# Mutating a nanobody against Cupin 2 conserved barrel domain protein

The target was Cupin 2 conserved barrel domain protein: MDITRNCSQPSTEGPGEYFTGSARIDRLFDSQDEARAAAASVTFEPGARTAWHTHPLGQRLIVTCGCGLVQREGGEIEQILAGDVVWFSPGEKHWHGTTPDKAMTHIAIQEEQDGEVVTWLEHVTDEEYDPEVES

The starting nanobody, numbered sequentially along its chain, was: QVQLVESGGGLVQAGGSLRLSCGASGTTVIFDPMGWYRQASGKQRELVASIMSTGPTYYADSVKGRFTISRDNAKNTVYLQMNSLKPEDTAVYYCKATLYEHFRFDNYWGQGTQVTVSS

In silico complex, binder last:
């Protein structure tokens, strides 16, 4: 049994290649032995979001604070709130982030398959992110 | 030990073109992504362009339509074709290569190459 204390690990900033806006990544656990899952807590500042991406074994989000946004390719943008759990199926193109005016934190859980954990795609444009403010 | 070496910088007149290249040595891993940052005097370093090993690219709005990024995975080399250069493009250009694992980003940087665009 191992207990990892909160605030005992360094935070990192989400790279601009994978994120629009500011996001903080706090890793929770990595793959261990035969277990393939890894997790991080990700905090998005207002307006921030991931690029479009896929996971070979899917991705689970657990919203811990605030309210955010998710979208799958071909779907509507959906709001997510603290306490919500999101599942993105293997190969499902999606993005997640927060609203233009509110911060959000979620835990993300994903698994590695044959050395692959994620395929990053294009950034989410401002028009895709908030079509109501499009001019 | 991983080393990134940029080349192709220099002095060019406005409207001209330059091609930057950056090769990674000391490893056989495929970086994902590879890309270019720039830093003008007195400014913060900013992302210019990046390219994933699978093809997807990103460009800053200020360079869209003028700059083209490409890569050669077999050579671990990334290229930046810069066309229609403007004085505002004057900066030190840095190559960046990233290894992504479960929420960990191992970043490698080149030494930088100066690009100066005169009017």
């Amino acid at each position: 049994m191992d207990i990892t204390r909160n605030c005992s690990q360094p935070s990192t900033e989400g790279p601009g290649e994978y994120f629009t806006g500011s996001a903080r990544i706090d890793r929770l656990f990595d793959s261990q032995d035969e277990a393939r899952a890894a997790a991080a807590s990700v905090t998005f500042e207002p307006g921030a979001r991931t690029a479009w991406h896929t996971h070979p074994l899917g991705q689970r989000l657990i919203v811990t604070c605030g309210c955010g946004l998710v979208q799958r390719e071909g779907g509507e943008i959906e709001q997510i709130l603290a306490g919500d759990v999101v599942w993105f199926s293997p190969g499902e193109k999606h993005w997640h982030g927060t609203t233009p005016d509110k911060a959000m934190t979620h835990i993300a859980i994903q698994e590695e398959q044959d050395g692959e954990v994620v395929t990053w795609l294009e950034h989410v444009t401002d028009e895709e992110y908030d079509p109501e403010v499009e001019s | 030990q991983v080393q990134l070496v940029e080349s192709g910088g220099g002095l060019v007149q406005a409207g001209g073109s330059l091609r930057l290249s950056c090769g990674a040595s000391g490893t056989t891993v495929i970086f994902d992504p590879m890309g270019w940052y720039r830093q003008a005097s007195g400014k913060q370093r900013e992302l210019v362009a990046s390219i994933m090993s699978t093809g997807p690219t990103y460009y800053a709005d200020s360079v869209k339509g003028r700059f083209t990024i490409s890569r050669d995975n077999a050579k671990n080399t990334v290229y930046l074709q810069m066309n229609s250069l403007k004085p505002e493009d004057t900066a030190v250009y840095y190559c960046k290569a990233t290894l992504y694992e479960h929420f960990r980003f191992d970043n490698y940087w080149g030494q930088g190459t100066q690009v100066t665009v005169s009017s």

All structures and outcomes here were predicted by computation, and none was checked by experiment.

## Round 1: Pro56Phe and Phe103Gly

Pro56Phe with Phe103Gly reduced predicted binding relative to the starting nanobody. In CDR3, Phe103 had rested against target Arg27, Ala38, Ala39, Ala40, Ala108 and Gln110, while Pro56 in CDR2 met target Leu121. The variant could not be placed reliably. Stripping a ring from that alanine-rich surface was a plausible cost, although the mutations were not separated.

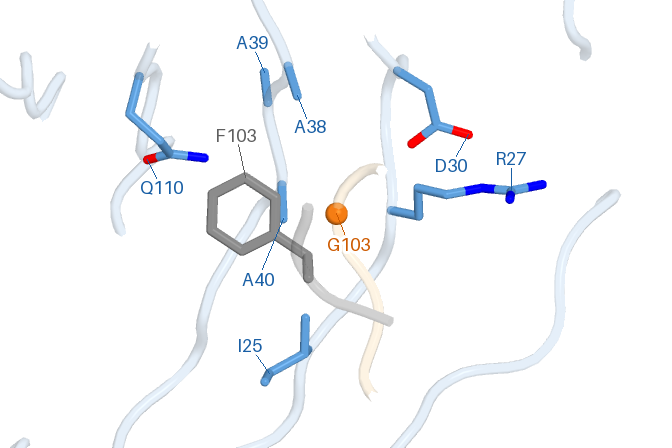
Phe103Gly is shown with the old side chain gray, the new residue orange, and target residues including Arg27, Ala38 and Ala40 blue. The close-ups each come from a single predicted structure, whose polar contacts are dashed; the discussion ignores those that don't recur across predictions.

## Round 2: Pro33Val, His102Gln and Phe105Gly

Together, Pro33Val, His102Gln and Phe105Gly were predicted to weaken binding. Pro33 in CDR1 had touched target Glu17 and Tyr18, His102 had lain near target Gln110 and Glu112, and Phe105 had covered target Pro15, Tyr18 and Ile25. No dependable complex emerged to show which change mattered.

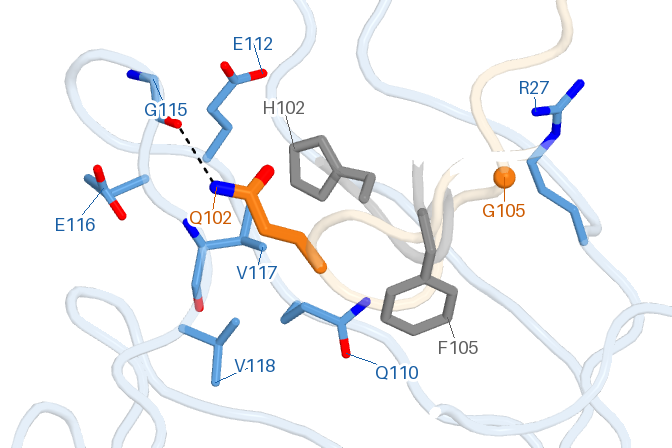
His102Gln and Phe105Gly are shown with target Arg27, Gln110, Glu112 and Val117.

## Round 3: Met52Asp and His102Lys

The Met52Asp, His102Lys variant was inferior by the score. Met52 in CDR2 had contacted target Tyr18 and Trp120, aromatic neighbours that would probably compensate poorly for desolvating a carboxylate. Lys102 might have suited target Glu112, but the binding mode was too uncertain to tell.

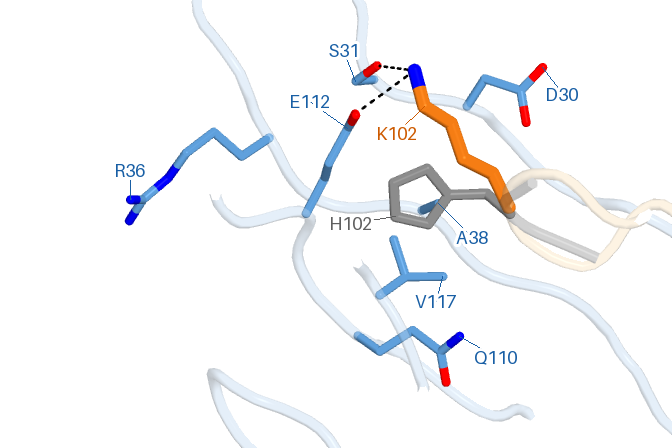
His102Lys is shown with target Ala38, Gln110, Glu112 and Val117.

## Round 4: Pro33Lys, Ser50Asn and Tyr58Phe

Predicted binding was reduced by Pro33Lys, Ser50Asn and Tyr58Phe. Pro33 and, marginally, Ser50 had bordered target Glu17, and Tyr58 had leaned against target His123. Larger side chains may have crowded the target's Glu17 loop, though there was no trustworthy model to confirm it.

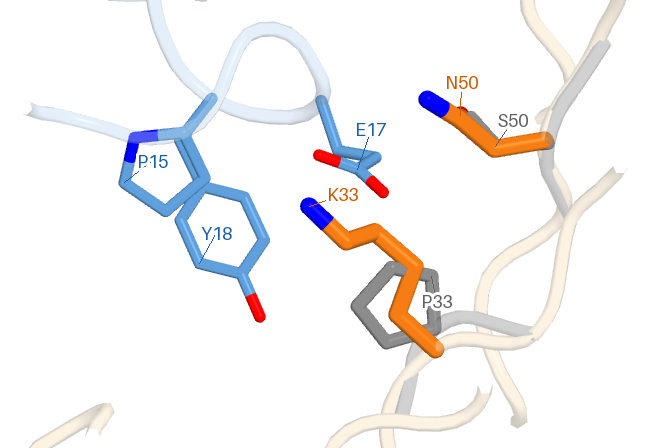
Pro33Lys and Ser50Asn are laid onto the earlier design's pose beside target Pro15, Glu17 and Tyr18.

## Round 5: Tyr58Arg, Thr98Asp and Phe103Leu

Combining Tyr58Arg, Thr98Asp and Phe103Leu reduced predicted binding, so the starting nanobody remained the best design so far. The variant's placement was unresolved. Thr98 had grazed target Glu17, which could repel an aspartate, and the other mutations removed rings that had met target His123 and the alanine patch.

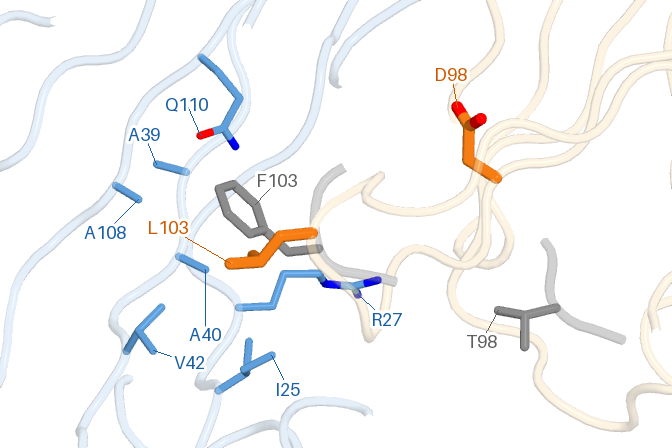
Phe103Leu and Thr98Asp are shown with target Ile25, Arg27, Ala40 and Ala108.

## Round 6: Glu101Arg and His102Asn

Glu101Arg with His102Asn improved predicted binding, and both CDR3 mutations were carried forward. Glu101 had made no stable contact, whereas Arg101 just reached target Glu112. Asn102 kept the histidine's contact with target Ala38 but gave up its wider packing, and framework Leu47 lost target Gly16 and Glu17. With packing diminished, the benefit may have been electrostatic, from reversing a negative charge near an acidic target loop.

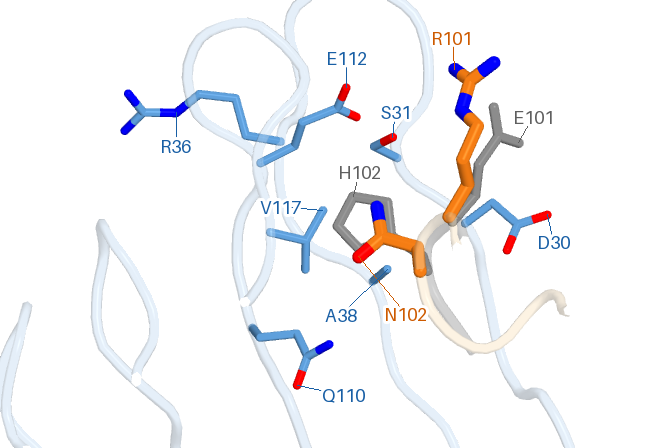
His102Asn and Glu101Arg are shown with target Asp30, Ser31, Ala38 and Glu112.

## Round 7: Met52Tyr and Tyr100Phe

Met52Tyr and Tyr100Phe were predicted to weaken binding greatly compared with the round 6 design. Tyr100 had touched target Tyr18 and Val118 and hydrogen-bonded to target Gln110. Phenylalanine removed its hydroxyl, while Tyr52 put a rigid ring where flexible methionine had met target Tyr18 and Trp120. Without a credible complex, the cause stayed open.

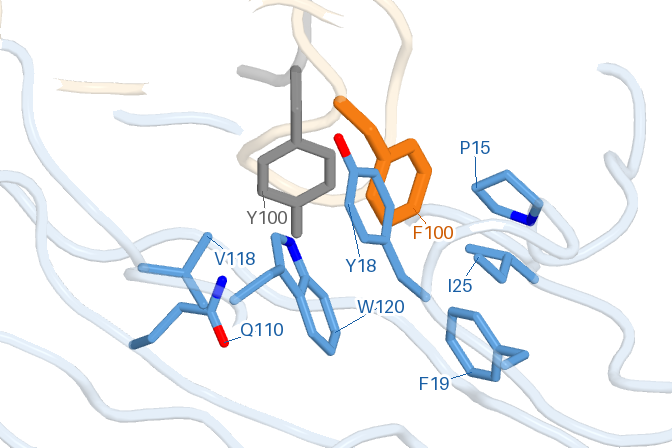
Tyr100Phe is shown with target Tyr18, Gln110, Val118 and Trp120.

## Round 8: Pro56Trp, Lys96His and Phe103Asp

The variant carrying Pro56Trp, Lys96His and Phe103Asp was far inferior by the score. Its orientation was uncertain, but each mutation had a likely cost. Mostly neutral histidine would poorly replace the Lys96 salt bridge to target Glu17, Asp103 brought charge to a position facing the target's alanines, and Trp56 added bulk where proline had met target Leu121 and Glu122.

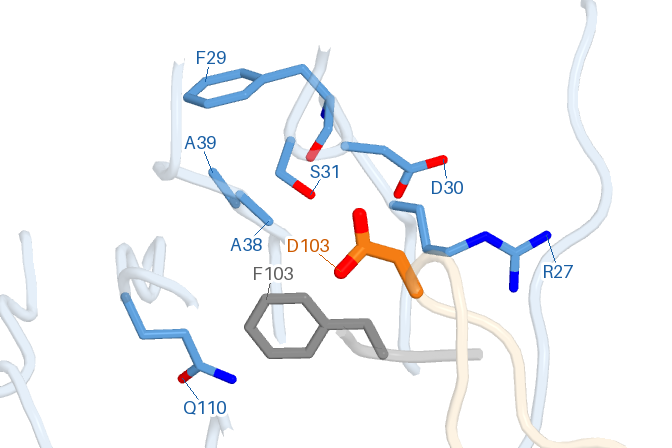
Phe103Asp is laid onto the earlier design's pose near target Arg27, Asp30, Ala38 and Ala39.

## Round 9: Met52Tyr, Thr54Gly and Tyr100Phe

Met52Tyr, Thr54Gly and Tyr100Phe improved predicted binding, giving the best design so far. Tyr52 kept the methionine's aromatic partners and hydrogen-bonded to the backbone of target Glu17. Phe100 lost the bond to target Gln110 but nestled among target Tyr18, Val117, Val118 and Trp120. Binder Asp32 and Tyr58 gained hydrogen bonds to target Trp120 and His123 respectively, while framework Tyr37 lost its bond to target Glu17.

Only Thr54Gly distinguished this variant from round 7, so it made the difference in this combination. Its faint contacts with target Thr119 to Leu121 were unchanged and did not explain why; perhaps glycine let CDR2 adjust around Tyr52.

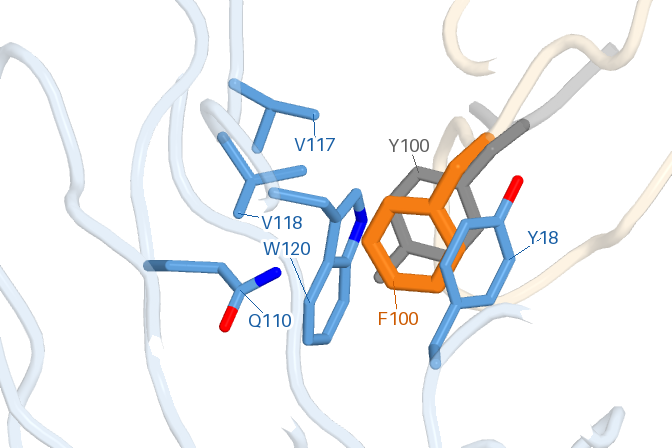
Tyr100Phe is shown with target Tyr18, Val117, Val118 and Trp120.

## Round 10: Gly54Leu and Tyr58Asp

Predicted binding was sharply reduced by Gly54Leu with Tyr58Asp. Tyr58 had hydrogen-bonded to target His123, including its backbone, a reach that aspartate probably could not match. Leucine may also have removed useful flexibility at position 54, but no reliable structure supported either idea.

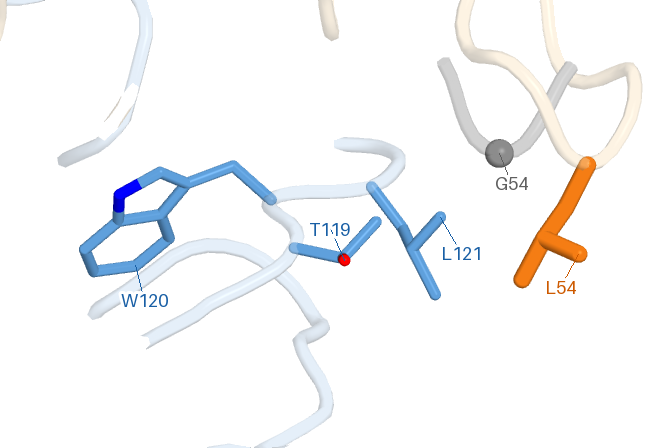
Gly54Leu is shown with target Thr119, Trp120 and Leu121.

## Round 11: Ser53Arg and Phe103Leu

Ser53Arg and Phe103Leu were predicted to weaken binding substantially. Ser53 had only skimmed target Thr119, whereas Phe103 had covered the target's alanine patch. The complex became ill-defined. Branched leucine may have fitted those strands less well than a flat ring, or arginine may have been too large.

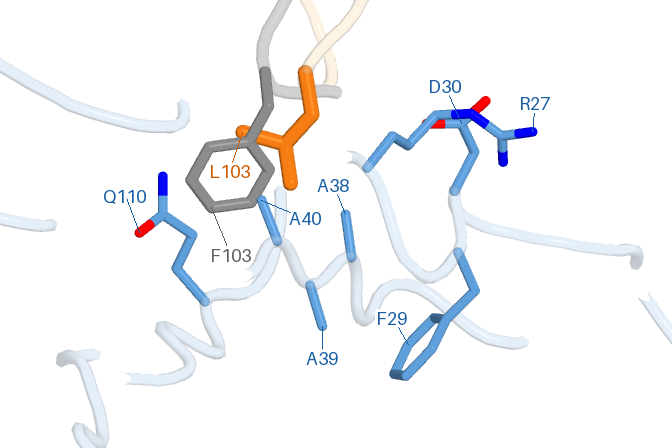
Phe103Leu is shown with target Arg27, Ala38, Ala39, Ala40 and Gln110.

## Round 12: Tyr58Gly and Phe100Pro

Tyr58Gly with Phe100Pro proved inferior by the score. Gly58 lost the hydrogen bonds to target His123, and Pro100 retained only target Val118 from the ring's hydrophobic surroundings. Binder Asn102 also lost its bonds to target Ser31, suggesting that the disturbance spread along CDR3.

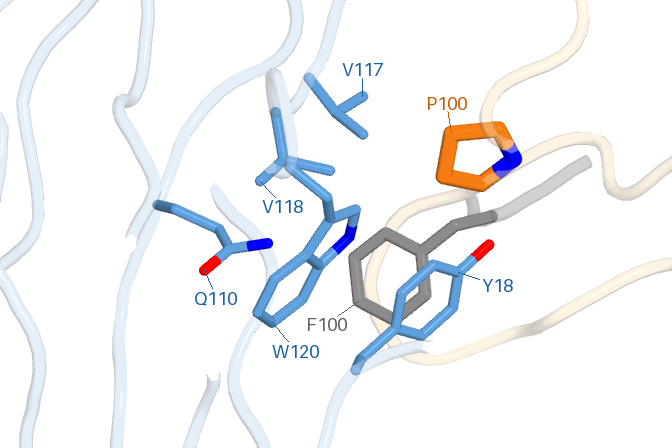
Phe100Pro is shown with target Tyr18, Val117, Val118 and Trp120.

## Round 13: Thr98Ile

Thr98Ile alone was predicted to strengthen binding over the round 9 design, and it was kept. Threonine had scarcely reached target Glu17 and Tyr18, whereas isoleucine settled against that glutamate. The larger, nonpolar side chain probably filled space beside its methylene groups while preserving beta branching.

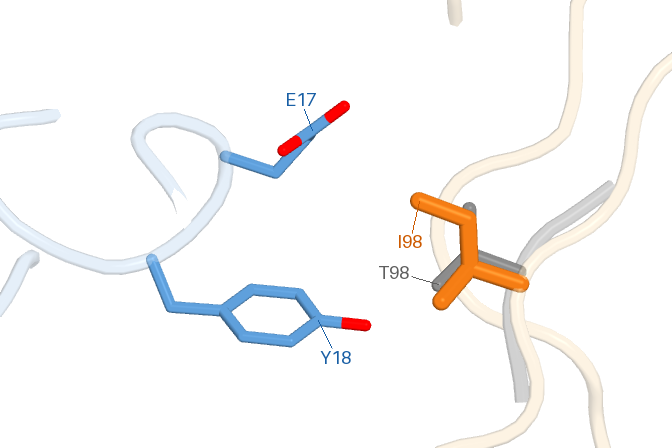
Thr98Ile is shown with target Glu17 and Tyr18.

## Round 14: Val29Phe and Phe105Val

Val29Phe with Phe105Val was superior by the score and became the best design so far. Val29 had only brushed target Gly115. Phe29 lay against both that glycine and target Glu112, and neighbouring Ile30 gained a backbone-to-backbone hydrogen bond with the same glycine. Val105 kept target Pro15 but released Tyr18 and Ile25, so the CDR1 gains may have outweighed lost CDR3 packing.

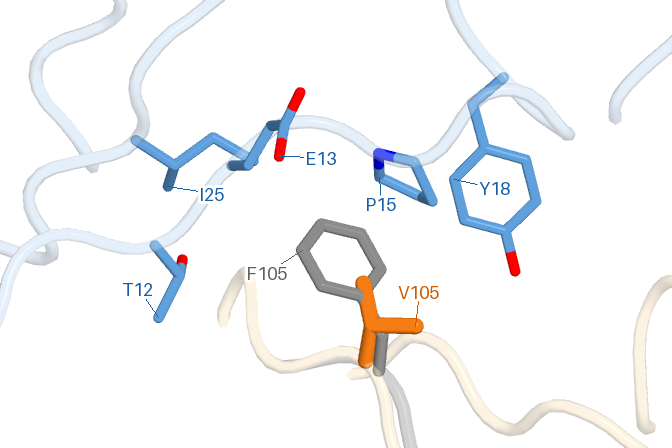
Phe105Val is shown with target Pro15, Tyr18 and Ile25.

## Round 15: Asp32Gly and Ile98Gln

Asp32Gly and Ile98Gln greatly reduced predicted binding. Asp32 had bridged separate target segments, bonding through its own backbone to Tyr18 and through its side chain to the Trp120 backbone. Gly32 kept neither bond, and Gln98 met target Pro15 instead of Glu17. The nanobody shifted and Ile30 lost its bond to target Gly115, consistent with the loss of an anchor.

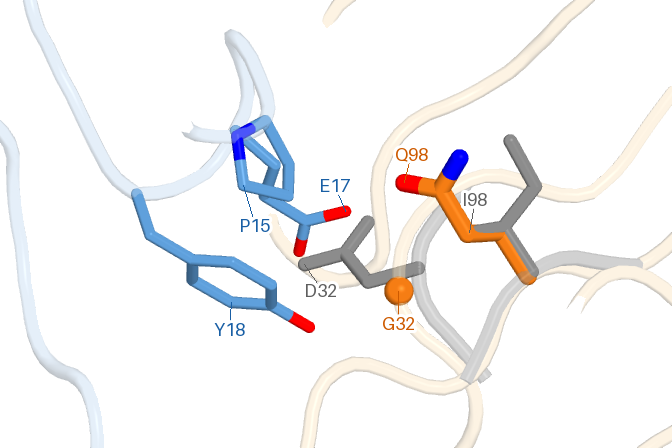
Asp32Gly and Ile98Gln are shown near target Pro15, Glu17 and Tyr18, with the old binder laid onto the new pose.

## Round 16: Phe31Leu, Arg104Lys and Val105Ile

Predicted binding was improved by Phe31Leu, Arg104Lys and Val105Ile, and all were retained. Position 31 made no persistent contact before or after, and Ile105 still touched target Pro15. Lys104 stayed against target Arg27 without the arginine's close approach of like charges, but lost a salt bridge to target Asp30. Binder Asn102 gained contact with target Ala38 as Phe103 lost target Arg27. Reduced repulsion was a plausible explanation, though it was not isolated.

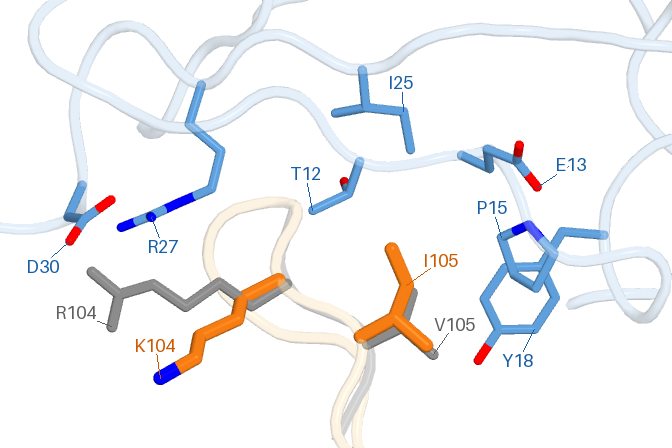
Val105Ile and Arg104Lys are shown with target Pro15, Ile25, Arg27 and Asp30.

## Round 17: Asp32Tyr, Tyr52Asp and Gly54Ser

Asp32Tyr, Tyr52Asp and Gly54Ser were predicted to weaken binding severely. Tyr32 had no stable target contact, Asp52 lost the hydrogen bond to target Glu17 and hardly reached Trp120, and Ser54 remained peripheral. Binder Phe29 and Ile30 let go of target Gly115. New CDR3 contacts, including Phe100 with target Phe19 and Ile25, apparently could not compensate.

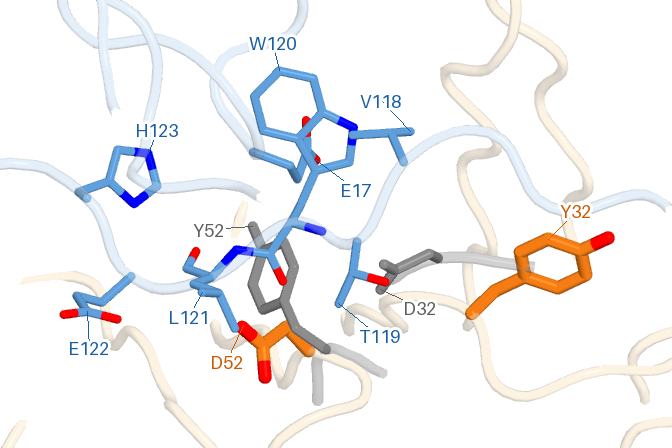
Tyr52Asp and Asp32Tyr are shown with target Glu17, Trp120 and Leu121.

## The resulting design and the target's preferences

The round 16 design was the best overall, far superior to the start by the score and with a confidently modelled interface. It carried Val29Phe, Phe31Leu, Met52Tyr, Thr54Gly, Thr98Ile, Tyr100Phe, Glu101Arg, His102Asn, Arg104Lys and Phe105Ile.

Its sequence was: QVQLVESGGGLVQAGGSLRLSCGASGTTFILDPMGWYRQASGKQRELVASIYSGGPTYYADSVKGRFTISRDNAKNTVYLQMNSLKPEDTAVYYCKAILFRNFKIDNYWGQGTQVTVSS

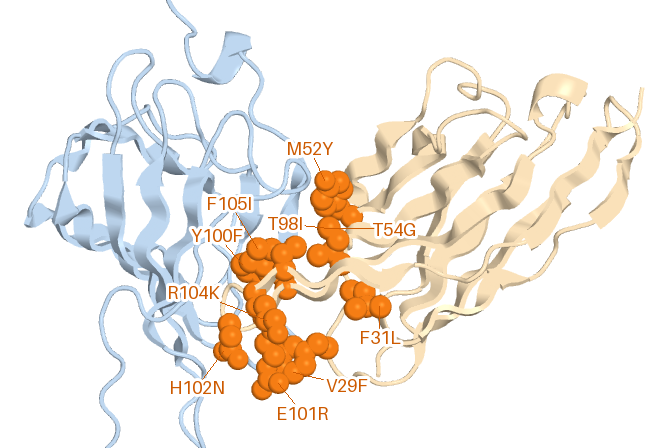
The whole final complex is shown with the target pale blue, the binder pale orange and side chains that differ from the start as orange spheres.

The predictions favored aromatic binder residues on the target's nonpolar surfaces: Phe103 over the alanine patch, Phe100 against Tyr18 and Val118, and Tyr52 against Trp120, provided Gly54 accompanied it. Phe29 extended the interface to target Glu112 and Gly115. Smaller nonpolar residues filled in, with Pro33 and Ile98 at target Glu17, Pro56 at target Leu121 and Ile105 at target Pro15.

They also favored well-placed polar groups. Lys96 and Arg101 formed salt bridges with target Glu17 and Glu112, while Asp32, Tyr58 and Asn102 hydrogen-bonded to the target backbone at Trp120, His123 and Ser31 respectively. Beside target Arg27, the best design had lysine rather than arginine at 104.

Variants were disfavored when they replaced Asp32, Pro33, Pro56, Tyr58, Lys96 or Phe103, put aspartate at 52 or 98, put proline at 100, or restored a side chain at 54. Those mutations always came with others, so the predictions argued against the combinations more firmly than against any single change.